A nanobody against a cyanobacterial cyclic nucleotide-binding domain protein

Our target is a cyclic nucleotide-binding domain-containing protein from Cyanobacteriota, possibly a single domain of it: MNALDTMRALASKGEVLQIPAGQLIFSSGETGDCMFGVLEGSVELSWNEETGHEIIQAGDVFGAGALVTPEHRRYGNAKAISDCQLLMMNREKFLFAVQESPMFAIELLGSIDQRLRQLKDCTKVS

Our starting binder is this nanobody: QVQLQESGGGLVQAGGSLRLSCAASGSIDSVNSMGWYRQAPGKLRELVAAITRGGITDYADSVKGRFTISRDNAKNTVYLQMNSLKAEDTAVYYCNALVKPEERYRIYWGQGTQVTVSS

A model of the two together, with the target as the first chain:
Amino acid sequence: MNALDTMRALASKGEVLQIPAGQLIFSSGETGDCMFGVLEGSVELSWNEETGHEIIQAGDVFGAGALVTPEHRRYGNAKAISDCQLLMMNREKFLFAVQESPMFAIELLGSIDQRLRQLKDCTKVS
Amino acid sequence: QVQLQESGGGLVQAGGSLRLSCAASGSIDSVNSMGWYRQAPGKLRELVAAITRGGITDYADSVKGRFTISRDNAKNTVYLQMNSLKAEDTAVYYCNALVKPEERYRIYWGQGTQVTVSS
């Protein structure tokens, strides 16, 4: 069970967003009030004037930073690089999911840690 | 509800210019991003240009330097200035908008406007 599976299990029908390739989903500095799960397709996250980027594949999640930081702002840009189906979870449902299924928080931390490890592997250490 | 209305399409000679407009109307708190897509007969719909509320733009490689997207946030309208048109630009052009009403993101599409480039 991963974070996306938990989002799917807790989501209301009709919370799936169809996004065509090339669509800009959000931009750095915008207020964010939801996170996303990638059901189909791929999303590119970018930051630092596009010098950093990361591809989020189907089966993973993104956008939780705006839900957990005090500023509730997007750190980077998100763009669909293929046709996507995205599952949305707003902040209220996110907090409910954490309260009612604490394993969701563990699953989300696991996903974030795996991605952090991948970014670390791409940089020089020491 | 949100509706998108494209205008400005038509027939133009190769090398000419057209300006497309797309106006969003209805119950809108904010338009997060807008874009232009095109579809020629027998081909898949493809991105032409997109613009965020903050003015960040993206373009298909095939139109860079020839097309310019812009928006008027007060009117919730996006424009596509198409210069140096080629026969390959012939297609139906669709506007879309990613809108964030109170509860959730939604994407809306216009009905499309025909652009035909003759030689």

The site centers on a target loop, Pro20 through Ser27, beside a hydrophobic patch formed by the target's Leu17, Cys34, Phe36 and Met88. The nanobody meets the loop with its framework and its complementarity-determining regions (CDRs), and CDR3 also covers the patch. Numbering runs sequentially along each chain, with no antibody scheme. Every structure and binding outcome here is a computational estimate, and none has been measured.

1. We begin with Ile51 to Met in CDR2 and Ile107 to Ala in CDR3, and the result is a large predicted loss. Ile51 only grazes the target's Leu24, whereas Ile107 rests against its Leu17 and Pro20. Alanine may be too short to fill that space, but the mutant has no reliable modelled placement in which to check.

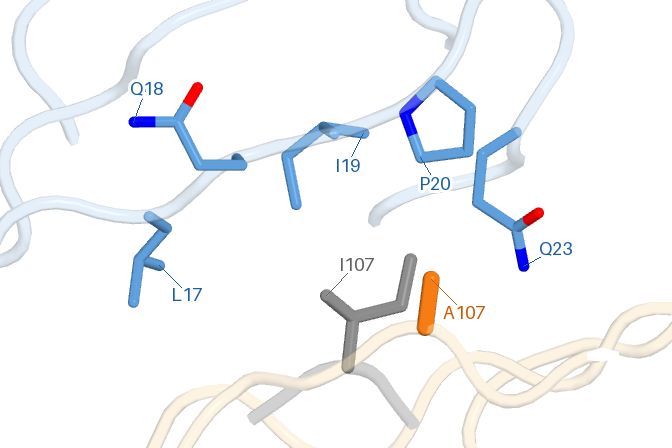
Ile107 to Ala near the target's Leu17, Ile19 and Pro20, with the old side chain gray, the new one orange and target residues blue. The close-ups each come from a single predicted structure, whose polar contacts are dashed; some don't hold up in repeat predictions, and the text doesn't count them.

2. Leu98 to Gly with Tyr105 to Phe, both in CDR3, is predicted to impair binding severely. Leu98 lies against the target's Ile25, and Tyr105 covers the hydrophobic patch. Glycine removes a side chain and phenylalanine a hydroxyl, but with the new complex uncertain, we cannot say which matters.

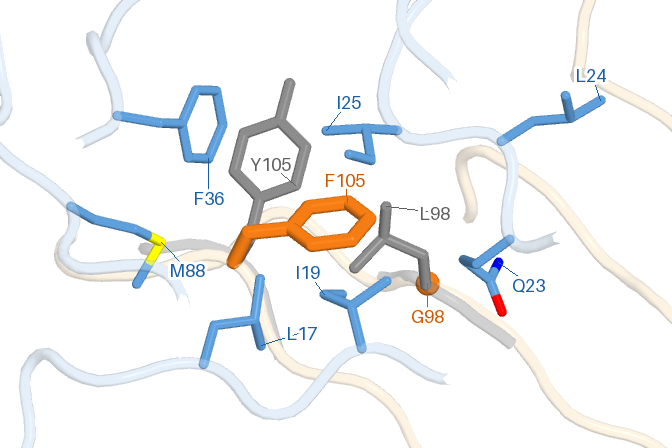
Tyr105 to Phe and Leu98 to Gly, laid onto the earlier pose, near the target's Ile25, Phe36 and Met88.

3. Asn32 to Lys in CDR1 and Asp58 to Tyr in CDR2 make a far poorer predicted binder. Asn32 hydrogen-bonds to the backbone of the target's Ile25, and Asp58 forms a salt bridge with its Lys79. The bulkier replacements may fit badly along the loop, though their contacts are unresolved.

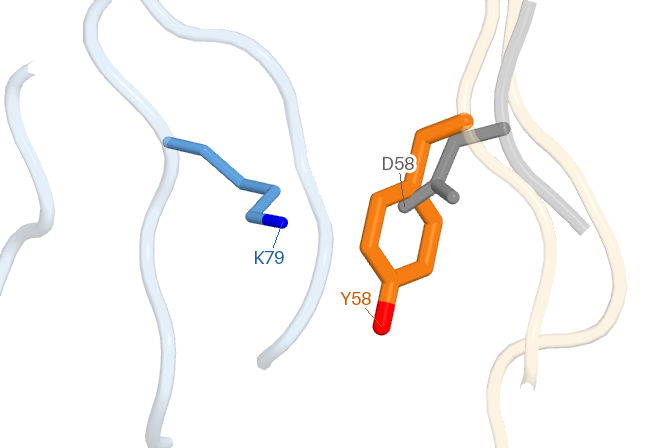
Asp58 to Tyr beside the target's Lys79.

4. With Ser33 to Lys in CDR1 and Tyr105 to Ile, predicted affinity decreases sharply. Ser33 nestles against the target's Leu24, hydrogen-bonding to that residue's backbone and to neighboring Gln23. No dependable complex emerges. Lysine plausibly crowds the loop, although the change over the patch could also contribute.

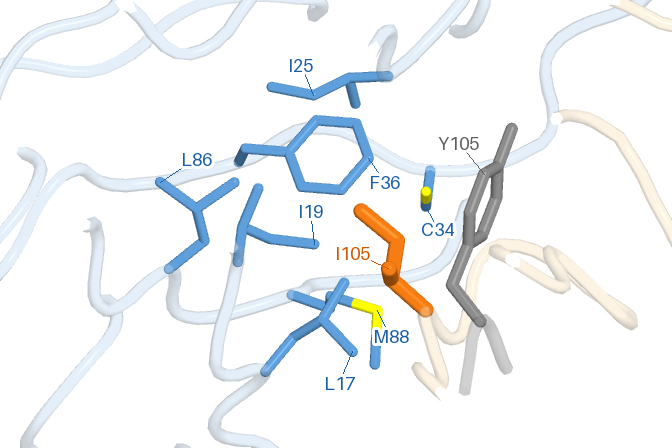
Tyr105 to Ile, laid onto the earlier pose, among the target's Leu17, Cys34, Phe36 and Met88.

5. Next come Ile56 to Leu in CDR2 and Arg106 to Gln in CDR3, which give a predicted gain. Ile56 only skims the target's Leu24, Ser27 and Asn77, while leucine settles against Ser27 and Asn77, perhaps because it branches farther from the backbone. Position 106 brushes the target's Leu17 either way, and the binder's Ile107 loses its packing there. We carry both substitutions forward.

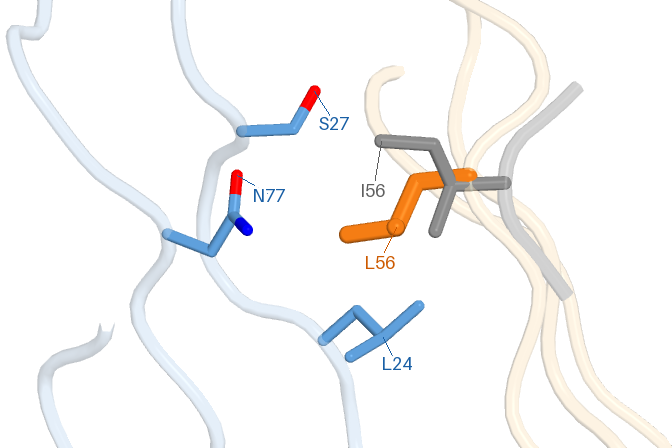
Ile56 to Leu beside the target's Leu24, Ser27 and Asn77.

6. Ser33 to Asp and Leu98 to Tyr are predicted to diminish binding greatly. In the best design so far, Ser33 bonds to the target loop and Leu98 touches the target's Leu17 and Ile25. A partly buried charge or an oversized ring could disturb that fit, but the mutant cannot be placed with confidence.

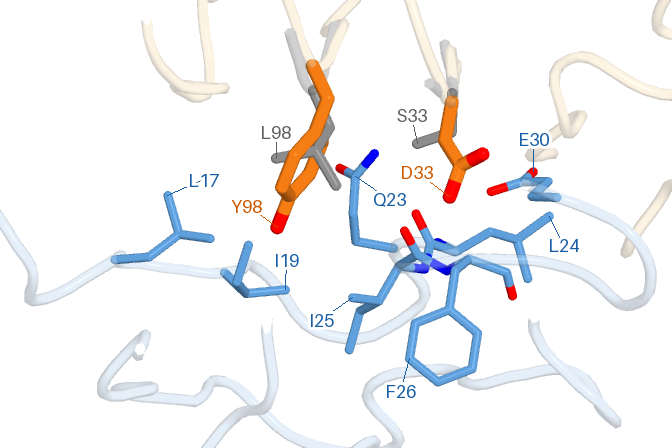
Leu98 to Tyr and Ser33 to Asp, laid onto the earlier pose, near the target's Gln23, Leu24 and Ile25.

7. Pairing Ser33 to Leu with Thr52 to Met in CDR2 brings a large predicted loss. Both original residues touch the target's Leu24 and hydrogen-bond to its loop, Thr52 at Ser27. The new arrangement is uncertain, but trading small hydroxyl-bearing side chains for larger hydrophobic ones probably costs both room and polar contacts.

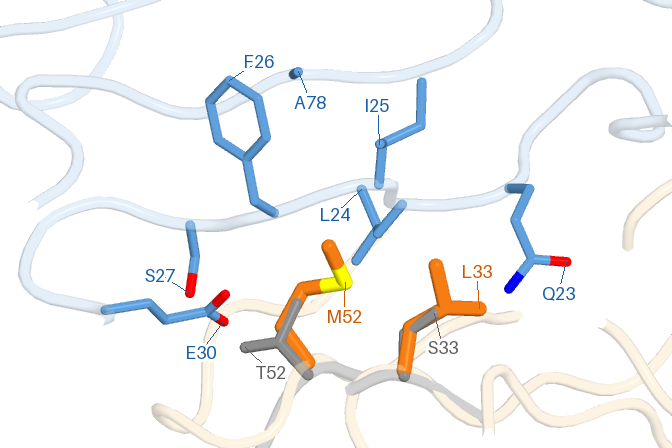
Thr52 to Met and Ser33 to Leu, laid onto the earlier pose, near the target's Gln23, Leu24 and Ser27.

8. Asn96 to Ser in CDR3, together with Tyr105 to Phe, yields a much poorer predicted binder. Asn96 hydrogen-bonds to the target's Gln23, and Tyr105 lies across the patch. These are modest chemical changes, and without a trustworthy pose the contacts do not explain so large an effect.

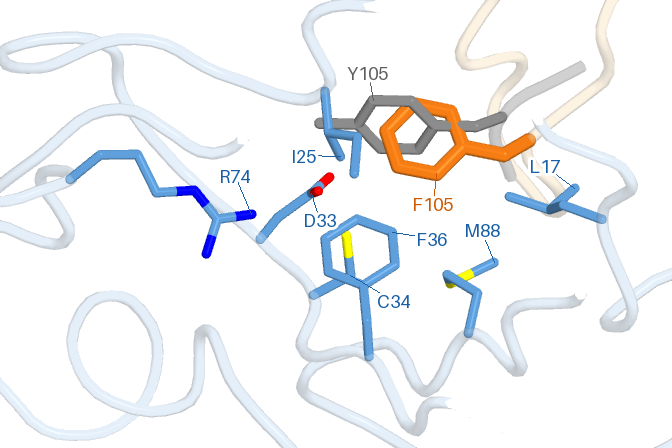
Tyr105 to Phe among the target's Leu17, Cys34, Phe36 and Met88.

9. Asn96 to Phe and Glu103 to Gln, both in CDR3, are predicted to impair binding heavily. Glu103 hardly reaches the target's Asn90, while a phenyl ring cannot replace Asn96's hydrogen bond to the target's Gln23. That makes position 96 the likelier cause, although the mutant's contacts are unknown.

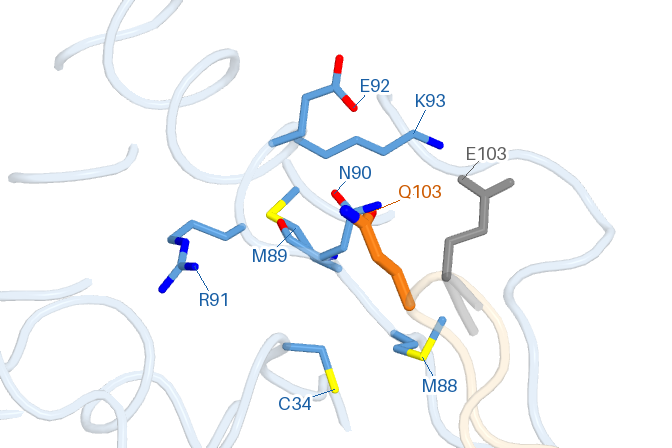
Glu103 to Gln, laid onto the earlier pose, near the target's Met88, Asn90 and Arg91.

10. For Ser33 to Arg with Tyr105 to Phe, predicted affinity decreases steeply. Arginine is probably too long for serine's place beside the target's Gln23 and Leu24, and no convincing pose appears. Every mutant carrying Phe105 has fared badly, but always with another substitution, so we cannot blame the missing hydroxyl.

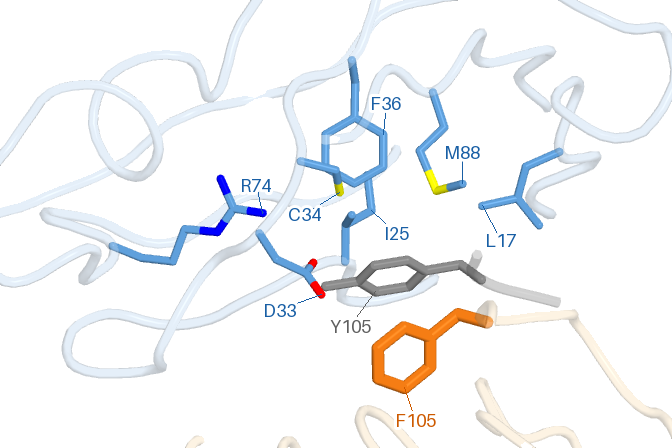
Tyr105 to Phe near the target's Leu17, Asp33, Phe36 and Met88.

11. Asp58 to Val and Ile107 to Ala produce a large predicted loss. Valine cannot keep the salt bridge to the target's Lys79, and alanine shortens a side chain that now leans on the target's Ile19 and Gln23. The complex is unresolved, but a second loss with Ala107 suggests that bulk there is useful.

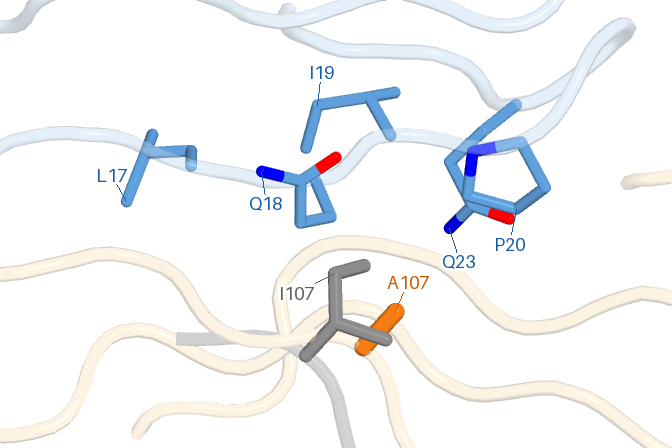
Ile107 to Ala beside the target's Ile19, Pro20 and Gln23.

12. Changing Asn96 to His and Arg104 to Thr in CDR3 is predicted to diminish binding drastically. Asn96 bonds to the target's Gln23, while Arg104 lies along its Gly14 and Met88. Histidine may be too bulky or threonine too short, and the modelled placement is too doubtful to decide.

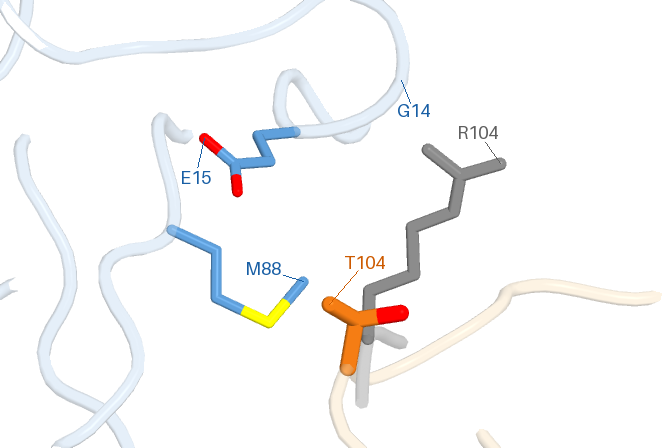
Arg104 to Thr near the target's Gly14, Glu15 and Met88.

13. Lys100 to Arg and Gln106 back to Arg, both in CDR3, leave predicted affinity about unchanged. Position 100 trades a salt bridge with the target's Asp33 for a hydrogen bond to its Thr31 backbone, which may compensate. Position 106 still only brushes the target's Leu17, and the binder's Thr52 loses its hydrogen bond to the loop. We keep neither substitution.

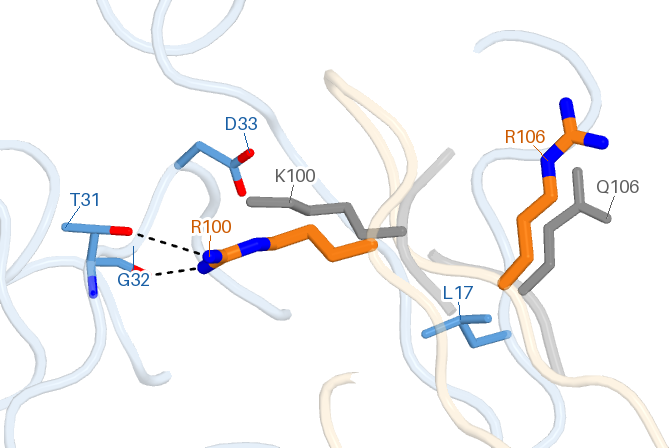
Lys100 to Arg and Gln106 to Arg near the target's Leu17, Thr31 and Asp33.

14. Pro101 to Val and Tyr105 to Leu, both in CDR3, are predicted to boost binding greatly. Leucine keeps tyrosine's contacts with the target's Leu17 and Phe36 but gives up Cys34 and Met88, while the binder's Asp58 gains contact with the target's Leu24. Neither residue at 101 touches the target steadily. The contacts do not readily explain the gain, though removing proline may let CDR3 settle differently. This becomes the best design so far.

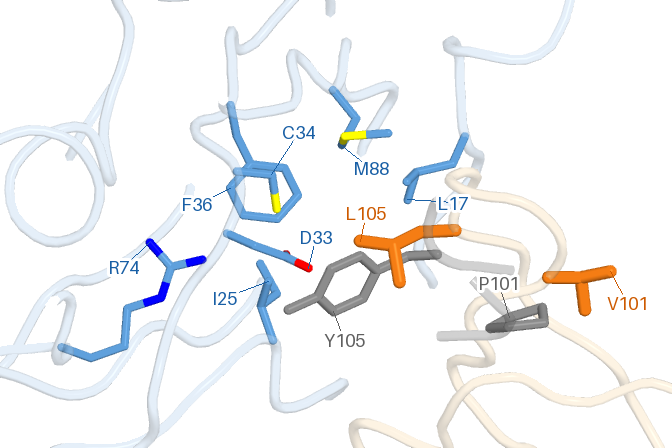
Tyr105 to Leu and Pro101 to Val, with the target's Leu17, Cys34, Phe36 and Met88.

15. With Asp58 to Asn and Arg104 to Leu, predicted affinity increases. Asn58 gives up the salt bridge but still touches the target's Lys79 and Leu24, and adds a hydrogen bond to its Gly22 backbone. Leu104 extends its position's contact from the target's Gly14 to Glu15. The binder's Tyr37, Ala50 and Leu56 gain loop contacts, while Ser33 retains only its bond to the target backbone and Leu105 leaves the target's Leu17. The interface seems to reseat, and both substitutions stay.

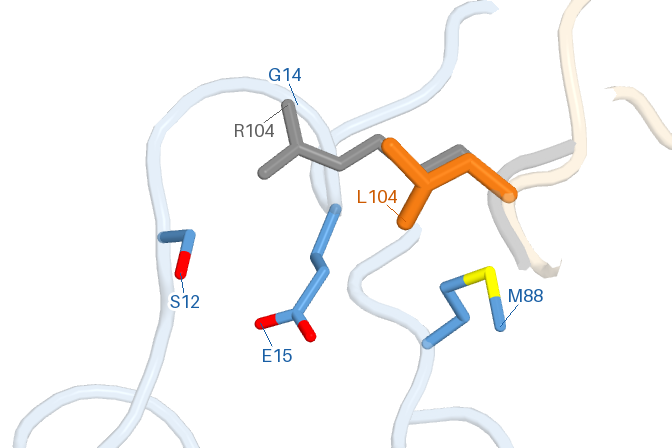
Arg104 to Leu near the target's Gly14, Glu15 and Met88.

16. Leu56 to Ser with Leu104 to Met is a poorer predicted binder. Serine hydrogen-bonds to the target's Ser27 but gives up leucine's packing against Leu24, Ser27 and Asn77. Met104 adds contact with the target's Met88, Leu98 reaches its Leu17, and the binder's Glu103 no longer sits near the target's like-charged Asp33. The lost packing at 56 probably outweighs these changes, and both leucines remain.

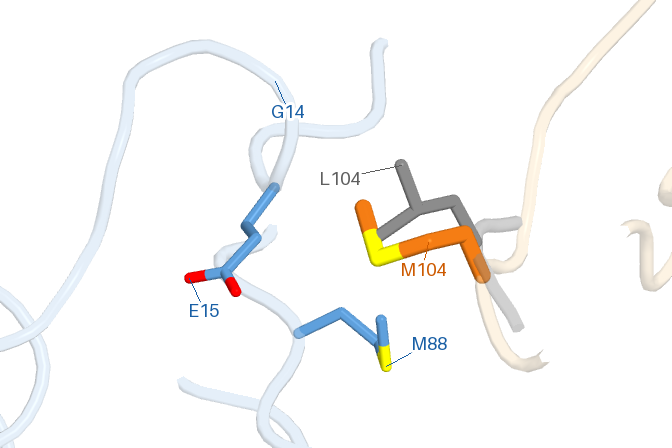
Leu104 to Met near the target's Gly14, Glu15 and Met88.

17. Arg53 to Ile in CDR2 and Asn96 to Ser make little difference to predicted binding. Ile53 rests against the target's Glu30, which arginine scarcely reaches, and Ser96 preserves the hydrogen bond to its Gln23. The binder's Leu98 and Ile107 gain contacts with the target's Leu17 and Gln23, respectively. Serine at 96 is thus tolerated in this setting, but neither substitution is kept.

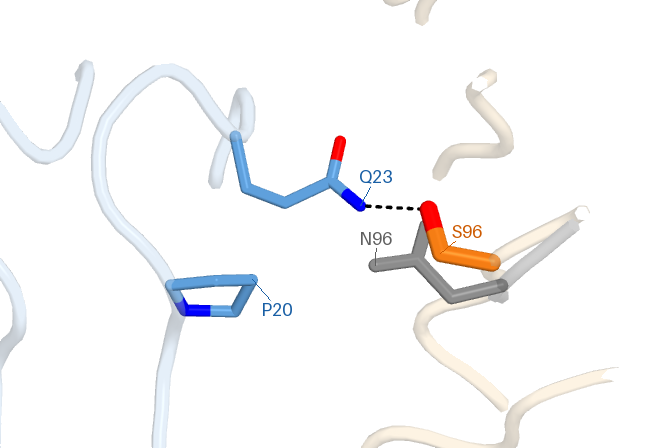
Asn96 to Ser beside the target's Pro20 and Gln23.

The best design overall is mutant 15, a far better predicted binder than the start, with a confidently modelled interface. It carries Ile56 to Leu, Asp58 to Asn, Pro101 to Val, Arg104 to Leu, Tyr105 to Leu and Arg106 to Gln.

Here is its sequence: QVQLQESGGGLVQAGGSLRLSCAASGSIDSVNSMGWYRQAPGKLRELVAAITRGGLTNYADSVKGRFTISRDNAKNTVYLQMNSLKAEDTAVYYCNALVKVEELLQIYWGQGTQVTVSS

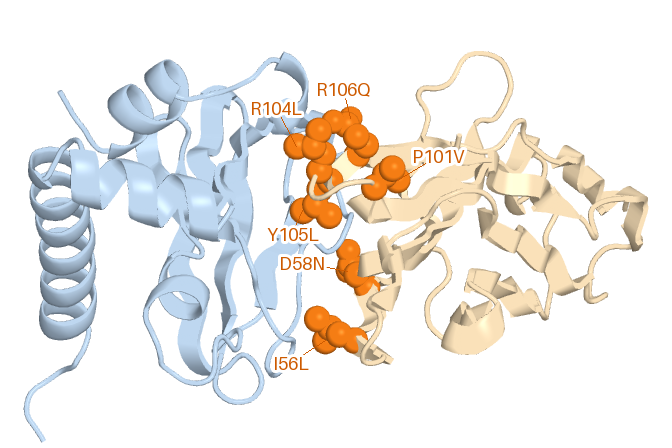
The whole final complex, with the target pale blue, the binder pale orange and side chains that differ from the start as orange spheres.

So what does this target want? Substitutions come in pairs here, so preferences at single positions are inferences. Along the target loop, the predictions favor compact hydrogen-bonding side chains on the binder: Ser33, Thr52, Asn58, and asparagine or, in some settings, serine at 96. The binder's Tyr37 bonds to the loop's backbone, while its Leu47, Ala50, Leu56 and Trp109 supply packing. A salt bridge to the target's Lys79 appears dispensable.

In CDR3, the predictions favor medium-sized aliphatic side chains: Leu98 and Ile107 around the target's Ile19, Leu104 against its Gly14 and Glu15, and Leu105, accompanied by Val101, over its Phe36 and Met88. They disfavor designs with larger or charged residues at 33, rings at 96, glycine or tyrosine at 98, or shortened side chains at 56 and 107.